Scientist: This site offers a binder an awkward mixture: a helix ending in flexible polar side chains, backbone groups that need hydrogen-bond partners, and greasy patches on the neighbouring loops. How does an antibody Fv satisfy all three? The target is a two-component system response regulator from Bacteroidota, or possibly one domain of it.

Target sequence: MEILVIDDKQSLSELVAQFLGQSYQVTTKENGLEALTWLQKGNLPDLIITDLEMPEMDGFVFIEKVKGSGLFSDIPIIVLSCRESSADRIKCLKLGAQDYMVKPFNPEELLIRVDKLIMQ

Starting Fv: VH: QVQLQQSGPRLVRPSQTLSLTCAISGDSISKYSGISSWIRQSPSRGLEWLGRTYYESRWINEYAVSVKSRITVNPDTSRNQFTLQLNSVTPEDTALYYCARLIFKEDLENEFYWGQGTLVTVSS VL: QSALTQPASVSGSPGQSITISCTGTSSDIGNLNFVTWYQQHPDKAPKVLLYYVDKRASGVSSRFSGSKSGNTASLTISGLQAEDQADYHCSSLTTSGTYVFGGGTKLTVL

Predicted starting complex, target first:
């Protein structure tokens, strides 16, 4: 079972990868463009965790490209973001994200949400 | 404008190594948004994917199960080209060989490029 | 030997619609959406028509369309024209990270 983590903050990506890596294979990417390219090479994770504010391709654009394609739309997405507004949460859910978590976060809660989406 | 130019021998003897080269112009082989592939075609087997190489933090190679014990696909970044090396060939390796390149675009409007093809005969 | 099954030949008259099937397994088509369709005229390299099941490559007529149901992908050509007479191939990227091709279909325009 493989998880793709997309965040431009390397310390956060490493923390998430170390915690989830006890149960999952974790791949990290620094922006939406690198992540989308990785997917198109035939790498299909069981779940994606993405930030919203990233260089090159932000998380909103990334979610839209993944969920708007027939190729990747079945991969569940959890947003993990500093953005707290209901408008941002609603926008991500309308684009097709399955869940939204605000930073700072509890890693045990993240794992529970990941397990729940992957095991469905 | 991306173009692929193939070169290599047209006759190879059984048990020898088949080596083909594909030169790329108009794009860089090391760009992570690109994949370089070898495909062959014969009357008996049709189209057959042989393998691909691409850069993803490091060079990645993936090969068809049927040839993976005999094949190497190598990028050459200094010459902007990639090669096919197929060891221990038999007459069943006689085919029209193509190189191909796939370039991913951020809008999912991918681009596909093919070399001109090289007919390779494996015969005594 | 081909992992994907295509009919050996299909025929149709100008103006008709025809469909070419490409059948595999869950590991090569059913669980994935990496199906590519190619058109090949005599003595020429294959040309990509569709990729990702139903996405038309640049410059390809809307007369070409694709779909997938279960382990079977389909190429449909509507408004058949004489220049559509060619060989048609399908391929897929499998769950093991390799590509497989179908055996090819010869389309004859009557």
């Amino acid at each position: 079972m493989e998880i793709l983590v997309i965040d431009d903050k390397q310390s956060l990506s490493e923390l998430v990868a170390q915690f989830l890596g006890q149960s999952y294979q974790v791949t990290t990417k620094e922006n939406g463009l690198e992540a989308l390219t990785w997917l198109q090479k035939g790498n299909l994770p069981d779940l994606i965790i993405t930030d919203l504010e990233m260089p090159e391709m932000d998380g909103f654009v990334f979610i839209e490209k993944v969920k708007g394609s027939g190729l990747f739309s079945d991969i569940p997405i959890i947003v993990l973001s500093c953005r707290e507004s209901s408008a941002d949460r609603i926008k991500c859910l309308k684009l097709g994200a399955q869940d939204y978590m605000v930073k700072p976060f509890n890693p045990e809660e993240l794992l529970i949400r990941v397990d729940k989406l992957i095991m469905q | 404008q991306v173009q692929l130019q193939q070169s290599g021998p047209r006759l190879v003897r059984p048990s020898q190594t088949l080596s083909l080269t594909c030169a790329i112009s108009g794009d860089s082989i090391s760009k992570y948004s690109g994949i370089s592939s070898w495909i062959r075609q014969s009357p008996s087997r049709g189209l057959e994917w042989l393998g691909r190489t691409y850069y993803e933090s490091r060079w990645i190679n993936e090969y068809a199960v049927s040839v993976k014990s005999r094949i190497t696909v190598n990028p050459d970044t200094s010459r902007n080209q990639f090669t096919l090396q197929l060891n221990s060939v038999t007459p069943e390796d006689t085919a029209l060989y193509y190189c191909a390149r796939l370039i991913f675009k951020e809008d999912l409007e991918n681009e596909f490029y093919w070399g001109q093809g090289t007919l390779v005969t494996v015969s005594s | 030997q081909s992992a994907l099954t295509q009919p050996a030949s299909v025929s149709g008259s100008p103006g008709q619609s025809i469909t070419i099937s490409c059948t595999g397994t869950s590991s090569d088509i059913g669980n994935l959406n990496f199906v590519t369709w190619y058109q090949q005229h005599p003595d020429k390299a294959p040309k990509v028509l569709l990729y990702y099941v139903d996405k038309r490559a640049s410059g390809v007529s809307s007369r070409f369309s694709g779909s997938k149901s279960g382990n079977t992908a389909s190429l449909t050509i509507s408004g058949l024209q004489a220049e559509d007479q060619a060989d048609y191939h399908c391929s897929s990227l499998t769950t093991s990270g390799t590509y497989v091709f179908g055996g090819g279909t010869k389309l004859t325009v009557l």

Colleague: Every structure and binding outcome here is computed by a predictive model, not measured. Numbering is sequential along each chain, with no antibody scheme. I mark binder residues as heavy or light; the rest are the target's. The starting Fv surrounds Gln40 and Lys41 at the helix end, and its light chain reaches the loops bearing Gly42 and Leu71. It is our reference until a variant outranks it.

Scientist: What happens with heavy Leu108→Ser, in CDR-H3?

Colleague: It comes out far behind in the prediction. The leucine rests against Leu36 and Gln40 on the target helix, whereas the serine variant cannot be placed reliably. A small polar side chain probably leaves too much of that surface uncovered.

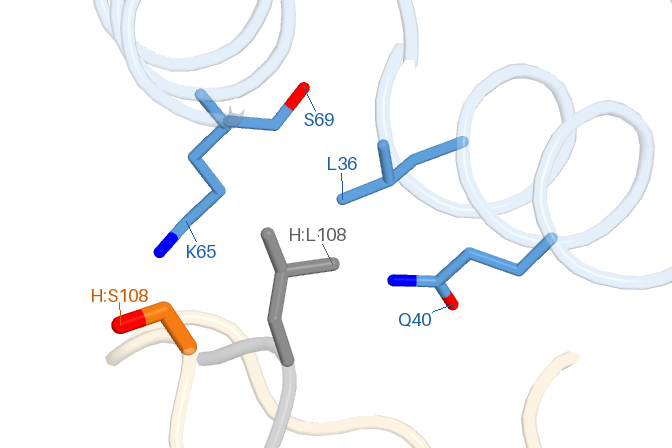
Heavy Leu108→Ser near target Leu36, Gln40, Lys65 and Ser69, with the old side chain gray, the new one orange and target residues blue. Throughout, dashed lines are the polar contacts of just the one model drawn; a bond that most other predictions lack is treated as absent in the text.

Scientist: And reversing the charge next door, with heavy Asp107→Lys?

Colleague: Predicted affinity is lower. The aspartate only grazes Lys65, and the variant has no dependable binding geometry. Charges act at a distance, though, so the replacement may turn an attraction to that lysine into repulsion.

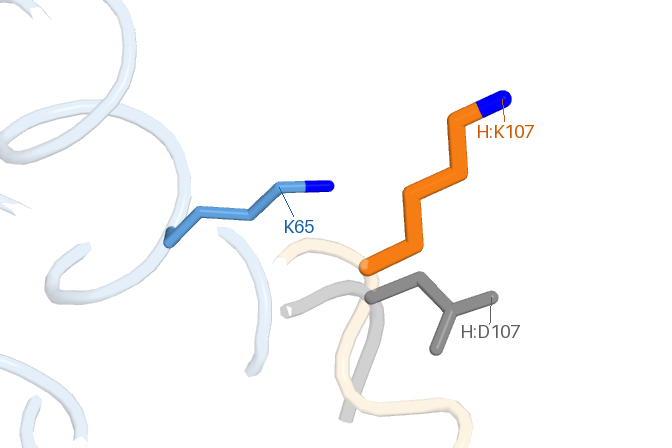
Heavy Asp107→Lys beside target Lys65.

Scientist: How does light Leu93→Ile fare, in CDR-L3?

Colleague: It is a poorer predicted binder. The leucine lies against Gly42, just past the helix, while with isoleucine the docking is uncertain. Packing on glycine means fitting closely against backbone, and isoleucine's earlier branch may be the wrong shape for that.

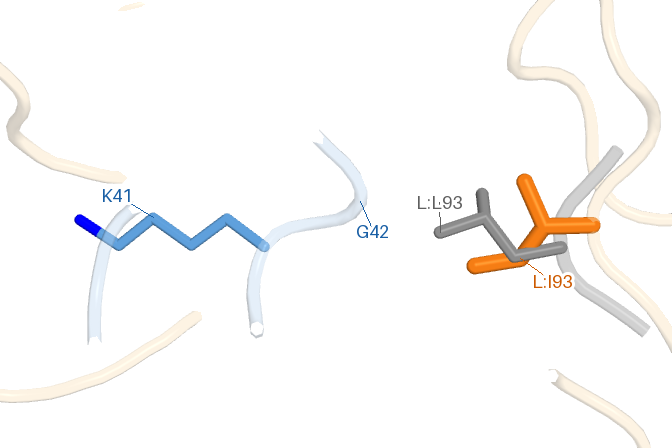
Light Leu93→Ile laid onto the reference's pose, with target Lys41 and Gly42.

Scientist: What about heavy Phe104→Asp, in CDR-H3?

Colleague: Predicted affinity is much lower. The ring covers Thr37, Gln40 and Lys41, and no trustworthy complex emerges with aspartate. An acid near Lys41 might sound attractive, but lysine also has a long hydrocarbon stem. Aspartate presumably covers that poorly and is costly to pull out of water.

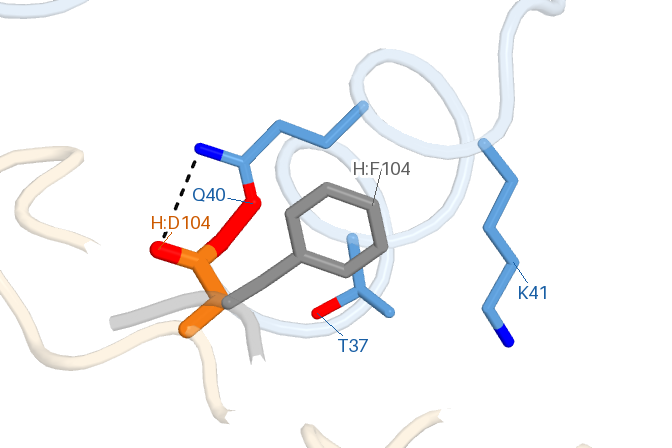
Heavy Phe104→Asp with target Thr37, Gln40 and Lys41.

Scientist: Suppose the replacement is heavy Leu108→Asn.

Colleague: That gives a far poorer predicted binder. In place of leucine's packing against Leu36 and Gln40, there is no arrangement firm enough to interpret. Asparagine is nearer leucine's size than serine is, which suggests that nonpolar character matters as well as bulk.

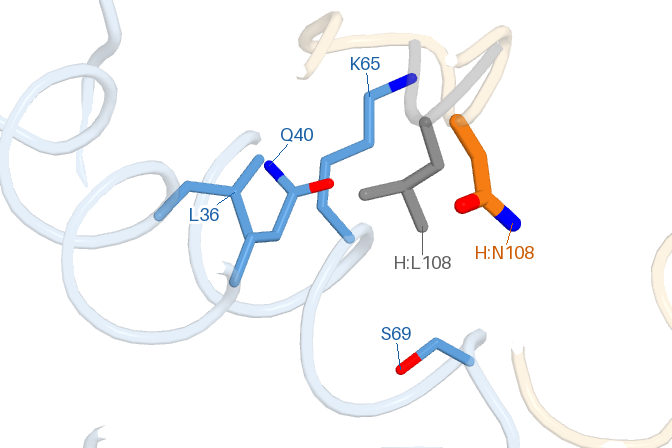
Heavy Leu108→Asn laid onto the reference's pose, with target Leu36, Gln40, Lys65 and Ser69.

Scientist: What does heavy Ser30→Gly do, in CDR-H1?

Colleague: It comes out ahead in the prediction and becomes the reference. Neither residue keeps a consistent contact with the target, so contacts don't explain the gain. Glycine allows more backbone conformations and might help the loop settle, but that is conjecture.

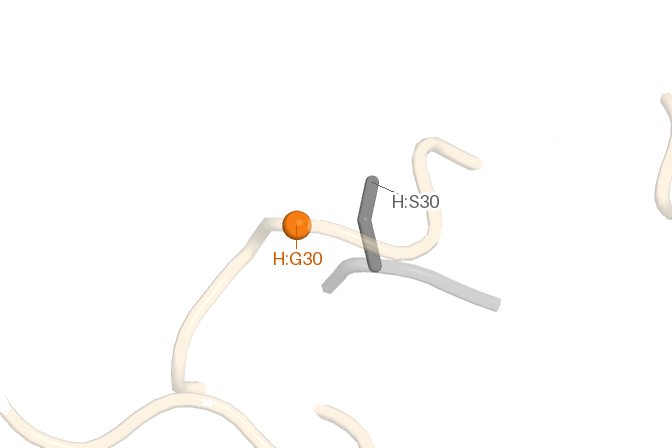
Heavy Ser30→Gly, with no target residue close enough to be drawn.

Scientist: On that background, how about heavy Phe104→Leu?

Colleague: Predicted affinity is higher. Leucine gives up the ring's contact with Thr37 but stays against Gln40 and Lys41, and neighbouring heavy Lys105 gains a backbone hydrogen bond to Gln40. The smaller hydrophobe may let the loop sit more snugly. The reference now carries heavy Gly30 and heavy Leu104.

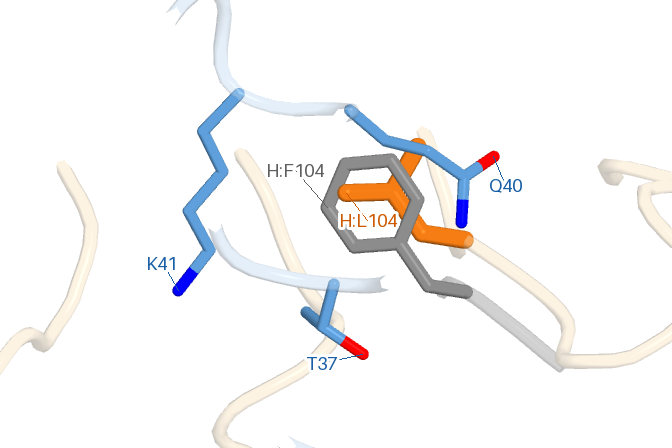
Heavy Phe104→Leu with target Thr37, Gln40 and Lys41.

Scientist: Turning to CDR-L2, what follows from light Tyr52→Ile?

Colleague: The variant falls far behind in the prediction. Tyrosine hydrogen-bonds to Gln40 and presses against both Gln40 and Leu71; isoleucine retains only Leu71. The heavy Lys105 bond to Gln40 also goes, as does light Phe34's contact with Leu44. Tyrosine seems to bridge helix and loop in a way that a shorter side chain without a hydroxyl cannot.

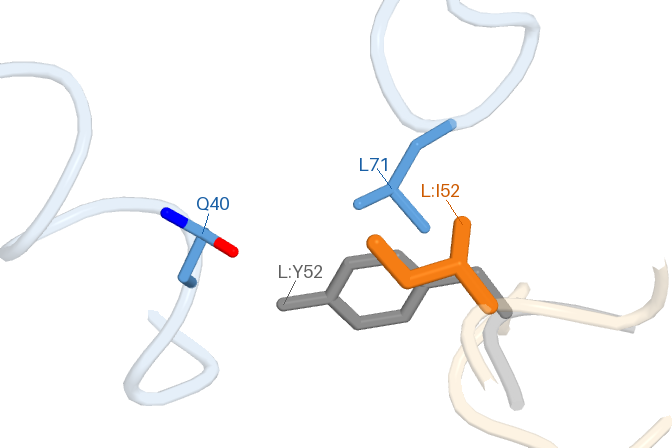
Light Tyr52→Ile with target Gln40 and Leu71.

Scientist: And heavy Asp107→Gly?

Colleague: A poorer predicted binder results. Either residue merely brushes Lys65, but with glycine, heavy Asn110 loses its hydrogen bond to Gln40. Since lysine is also disfavored here, aspartate may contribute through its negative charge, by shaping CDR-H3, or both.

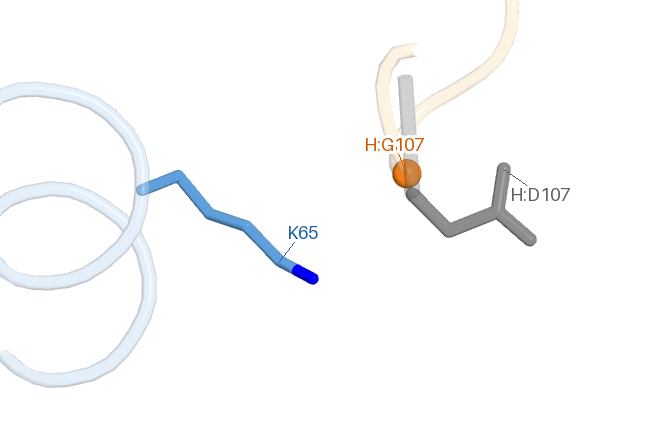
Heavy Asp107→Gly beside target Lys65.

Scientist: Where does light Gly97→Lys, in CDR-L3, rank?

Colleague: It is a better predicted binder. Glycine makes no lasting contact, while lysine lies against Gly42 and hydrogen-bonds to Asn43. Its long stem and polar tip apparently extend the interface along the loop after the helix. It joins the two heavy replacements in the reference.

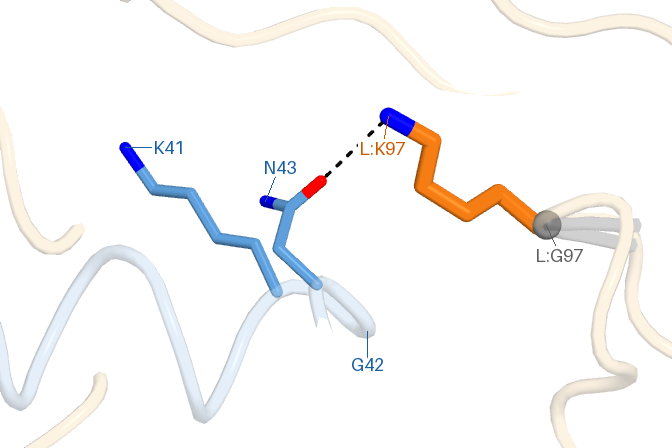
Light Gly97→Lys with target Lys41, Gly42 and Asn43.

Scientist: In CDR-H2, what is the effect of heavy Tyr54→Gln?

Colleague: It lowers predicted affinity. Glutamine touches Lys41 as tyrosine does, and heavy Ile35 gains packing there. However, heavy Arg52 loses its hydrogen bond to the Lys41 backbone, and light Asn33 loses both its bond to the Gly70 backbone and its contact with Leu71. The rigid ring may help set the angle of the whole Fv.

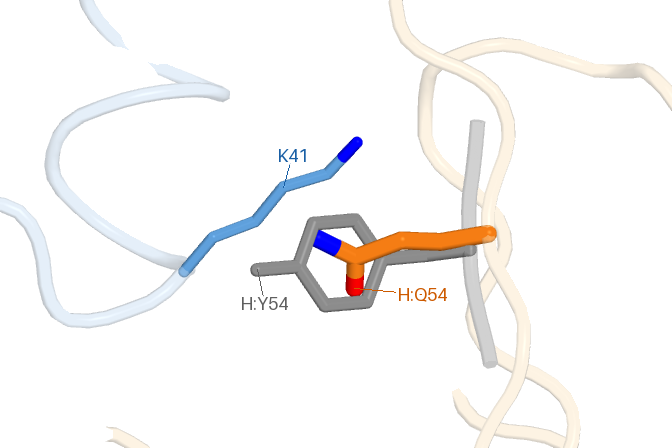
Heavy Tyr54→Gln beside target Lys41.

Scientist: And heavy Glu56→Asp, in the same loop?

Colleague: The two come out about level in the prediction, so the reference keeps glutamate. Glutamate forms salt bridges with Lys29, on a strand, and Lys41, which it also leans against. The shorter aspartate keeps only the Lys29 bridge. Light Asn33's bond to Gly70 and light Phe34's contact with Leu71 disappear too. Why these losses cost so little is unclear from the contacts.

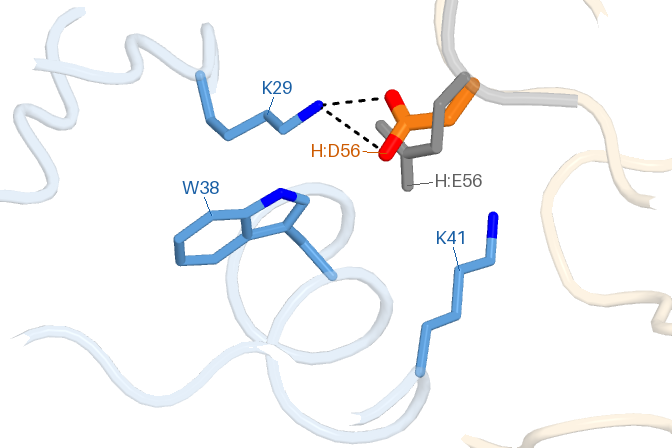
Heavy Glu56→Asp with target Lys29, Trp38 and Lys41.

Scientist: What about heavy Ile35→Phe, in CDR-H1?

Colleague: Predicted affinity is far lower. In the reference, isoleucine only skims Lys41, and with phenylalanine the model finds no convincing placement. A faint contact need not mean spare room: the ring may crowd Lys41 or the binder's own loops.

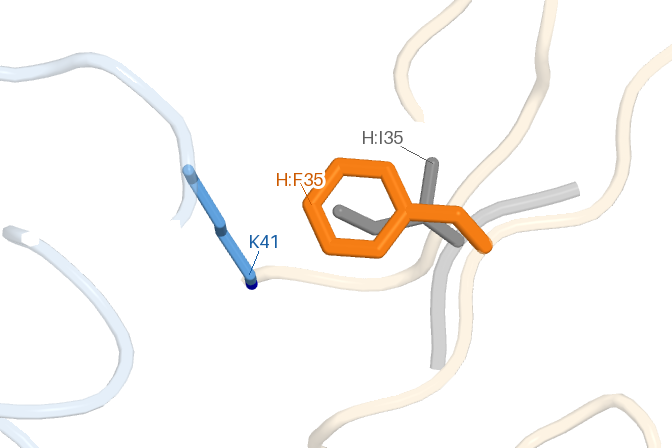
Heavy Ile35→Phe beside target Lys41.

Scientist: How does heavy Leu104→Tyr compare?

Colleague: It comes out behind in the prediction. Tyrosine keeps leucine's packing on Gln40 and Lys41, reaches Thr37 and hydrogen-bonds to the Gln40 backbone, while heavy Ile35 closes on Lys41. But hydrogen bonds involving backbone are lost between heavy Tyr32 and Glu34, heavy Tyr55 and Lys41, and heavy Lys105 and Gln40. Like phenylalanine, it may be too bulky for its neighbours to seat well.

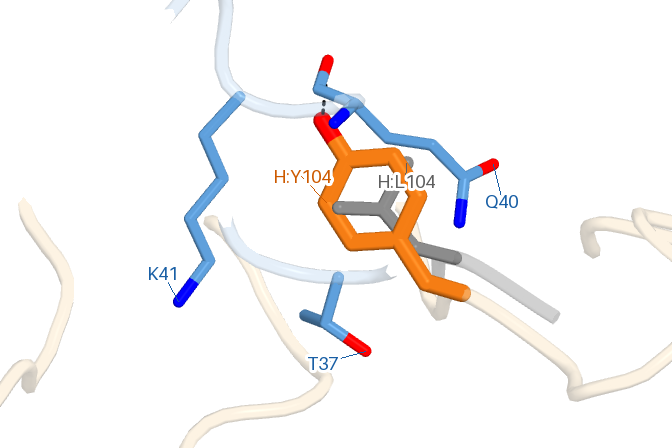
Heavy Leu104→Tyr with target Thr37, Gln40 and Lys41.

Scientist: And light Lys97→Tyr?

Colleague: That variant is a poorer predicted binder. Tyrosine preserves the Gly42 contact and the Asn43 hydrogen bond, and adds packing against Asn43, yet light Leu32 parts from Leu44. Perhaps flexible lysine fits this loop without disturbing nearby packing as a stiff ring does.

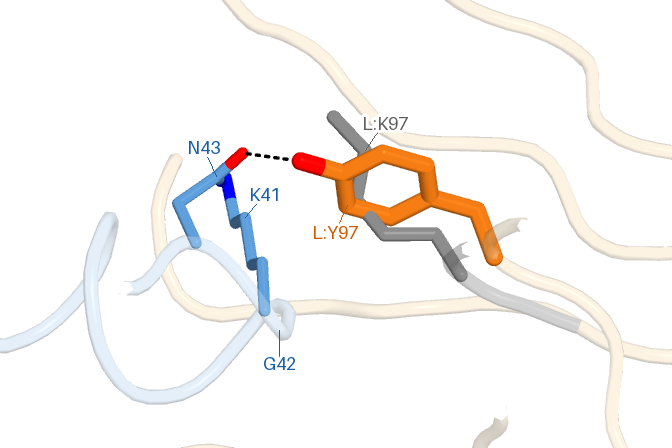
Light Lys97→Tyr with target Lys41, Gly42 and Asn43.

Scientist: What does heavy Leu108→His give?

Colleague: Lower predicted affinity. Leucine's packing against Gln40 gives way to a hydrogen bond with it and a contact with Ser69, and heavy Glu106 now meets Met57. Meanwhile, heavy Asn110 loses its bond to Gln40, and light Phe34 comes away from Gln40 and Leu71. Together with serine and asparagine, this suggests that polar groups substitute poorly for nonpolar cover here.

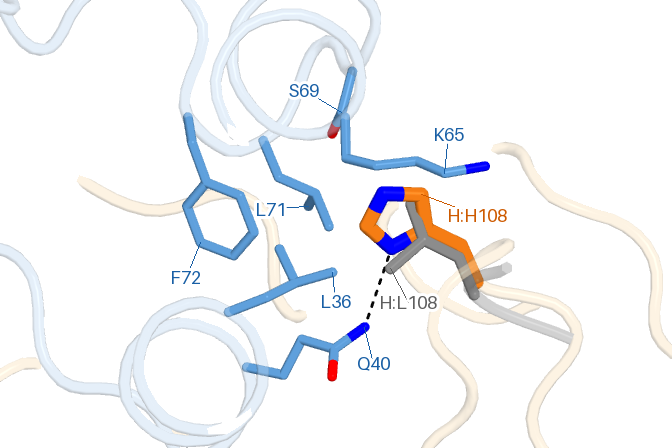
Heavy Leu108→His with target Leu36, Gln40, Lys65, Ser69, Leu71 and Phe72.

Scientist: And heavy Leu104→Gln?

Colleague: The prediction puts it behind. Glutamine still rests on Gln40 but trades packing against Lys41 for a hydrogen bond, and heavy Ile35 gains contact with Lys41. The same bonds from heavy Tyr32, heavy Tyr55 and heavy Lys105 vanish as with tyrosine. Ring bulk therefore cannot be the whole story; the position seems to suit something both compact and nonpolar.

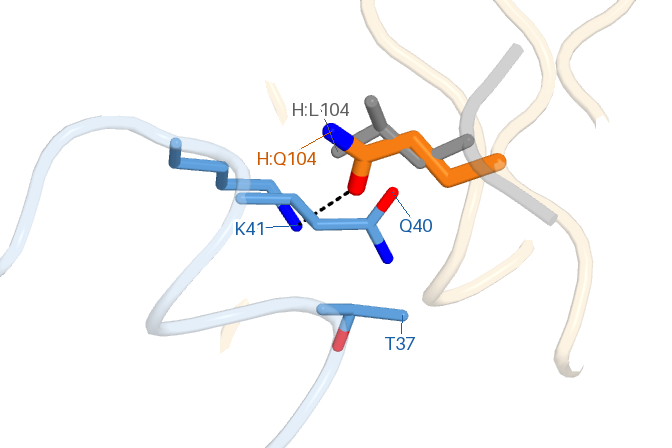
Heavy Leu104→Gln with target Thr37, Gln40 and Lys41.

Scientist: Which design ranks highest overall?

Colleague: The one with heavy Ser30→Gly/heavy Phe104→Leu/light Gly97→Lys. It is a far better predicted binder than the start, and its interface is modelled with confidence.

Final Fv: VH: QVQLQQSGPRLVRPSQTLSLTCAISGDSIGKYSGISSWIRQSPSRGLEWLGRTYYESRWINEYAVSVKSRITVNPDTSRNQFTLQLNSVTPEDTALYYCARLILKEDLENEFYWGQGTLVTVSS VL: QSALTQPASVSGSPGQSITISCTGTSSDIGNLNFVTWYQQHPDKAPKVLLYYVDKRASGVSSRFSGSKSGNTASLTISGLQAEDQADYHCSSLTTSKTYVFGGGTKLTVL

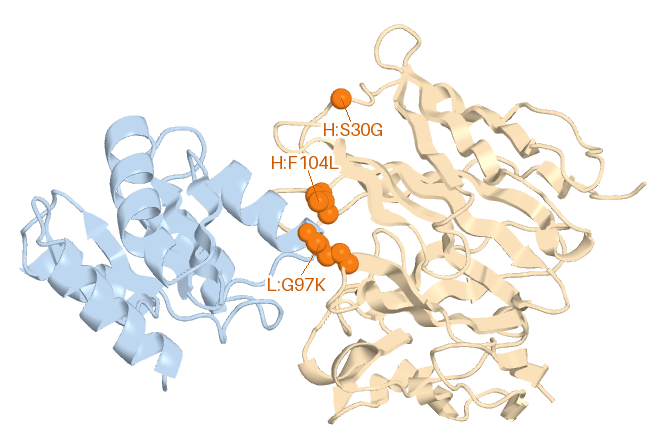
The whole final complex, with the target pale blue, the binder pale orange and the side chains that differ from the start as orange spheres.

Scientist: So what does this target want from a binder?

Colleague: The predictions favor enclosing Gln40 and Lys41 with nonpolar packing surrounded by hydrogen bonds. That means leucines at heavy 104 and 108, a tyrosine at light 52 spanning Gln40 and Leu71, and another at heavy 54 against Lys41. At the edges, they favor a flexible lysine at light 97 for Gly42 and Asn43, aspartate at heavy 107, and either acid at heavy 56 facing Lys29. Away from the contacts, glycine is preferred to serine at heavy 30.

They disfavor polar replacements for those two leucines, rings at heavy 35, heavy 104 or light 97, and isoleucine for the leucine at light 93. Above all, they argue against adding a local hydrogen bond at the expense of those that neighbouring residues already make around the helix end.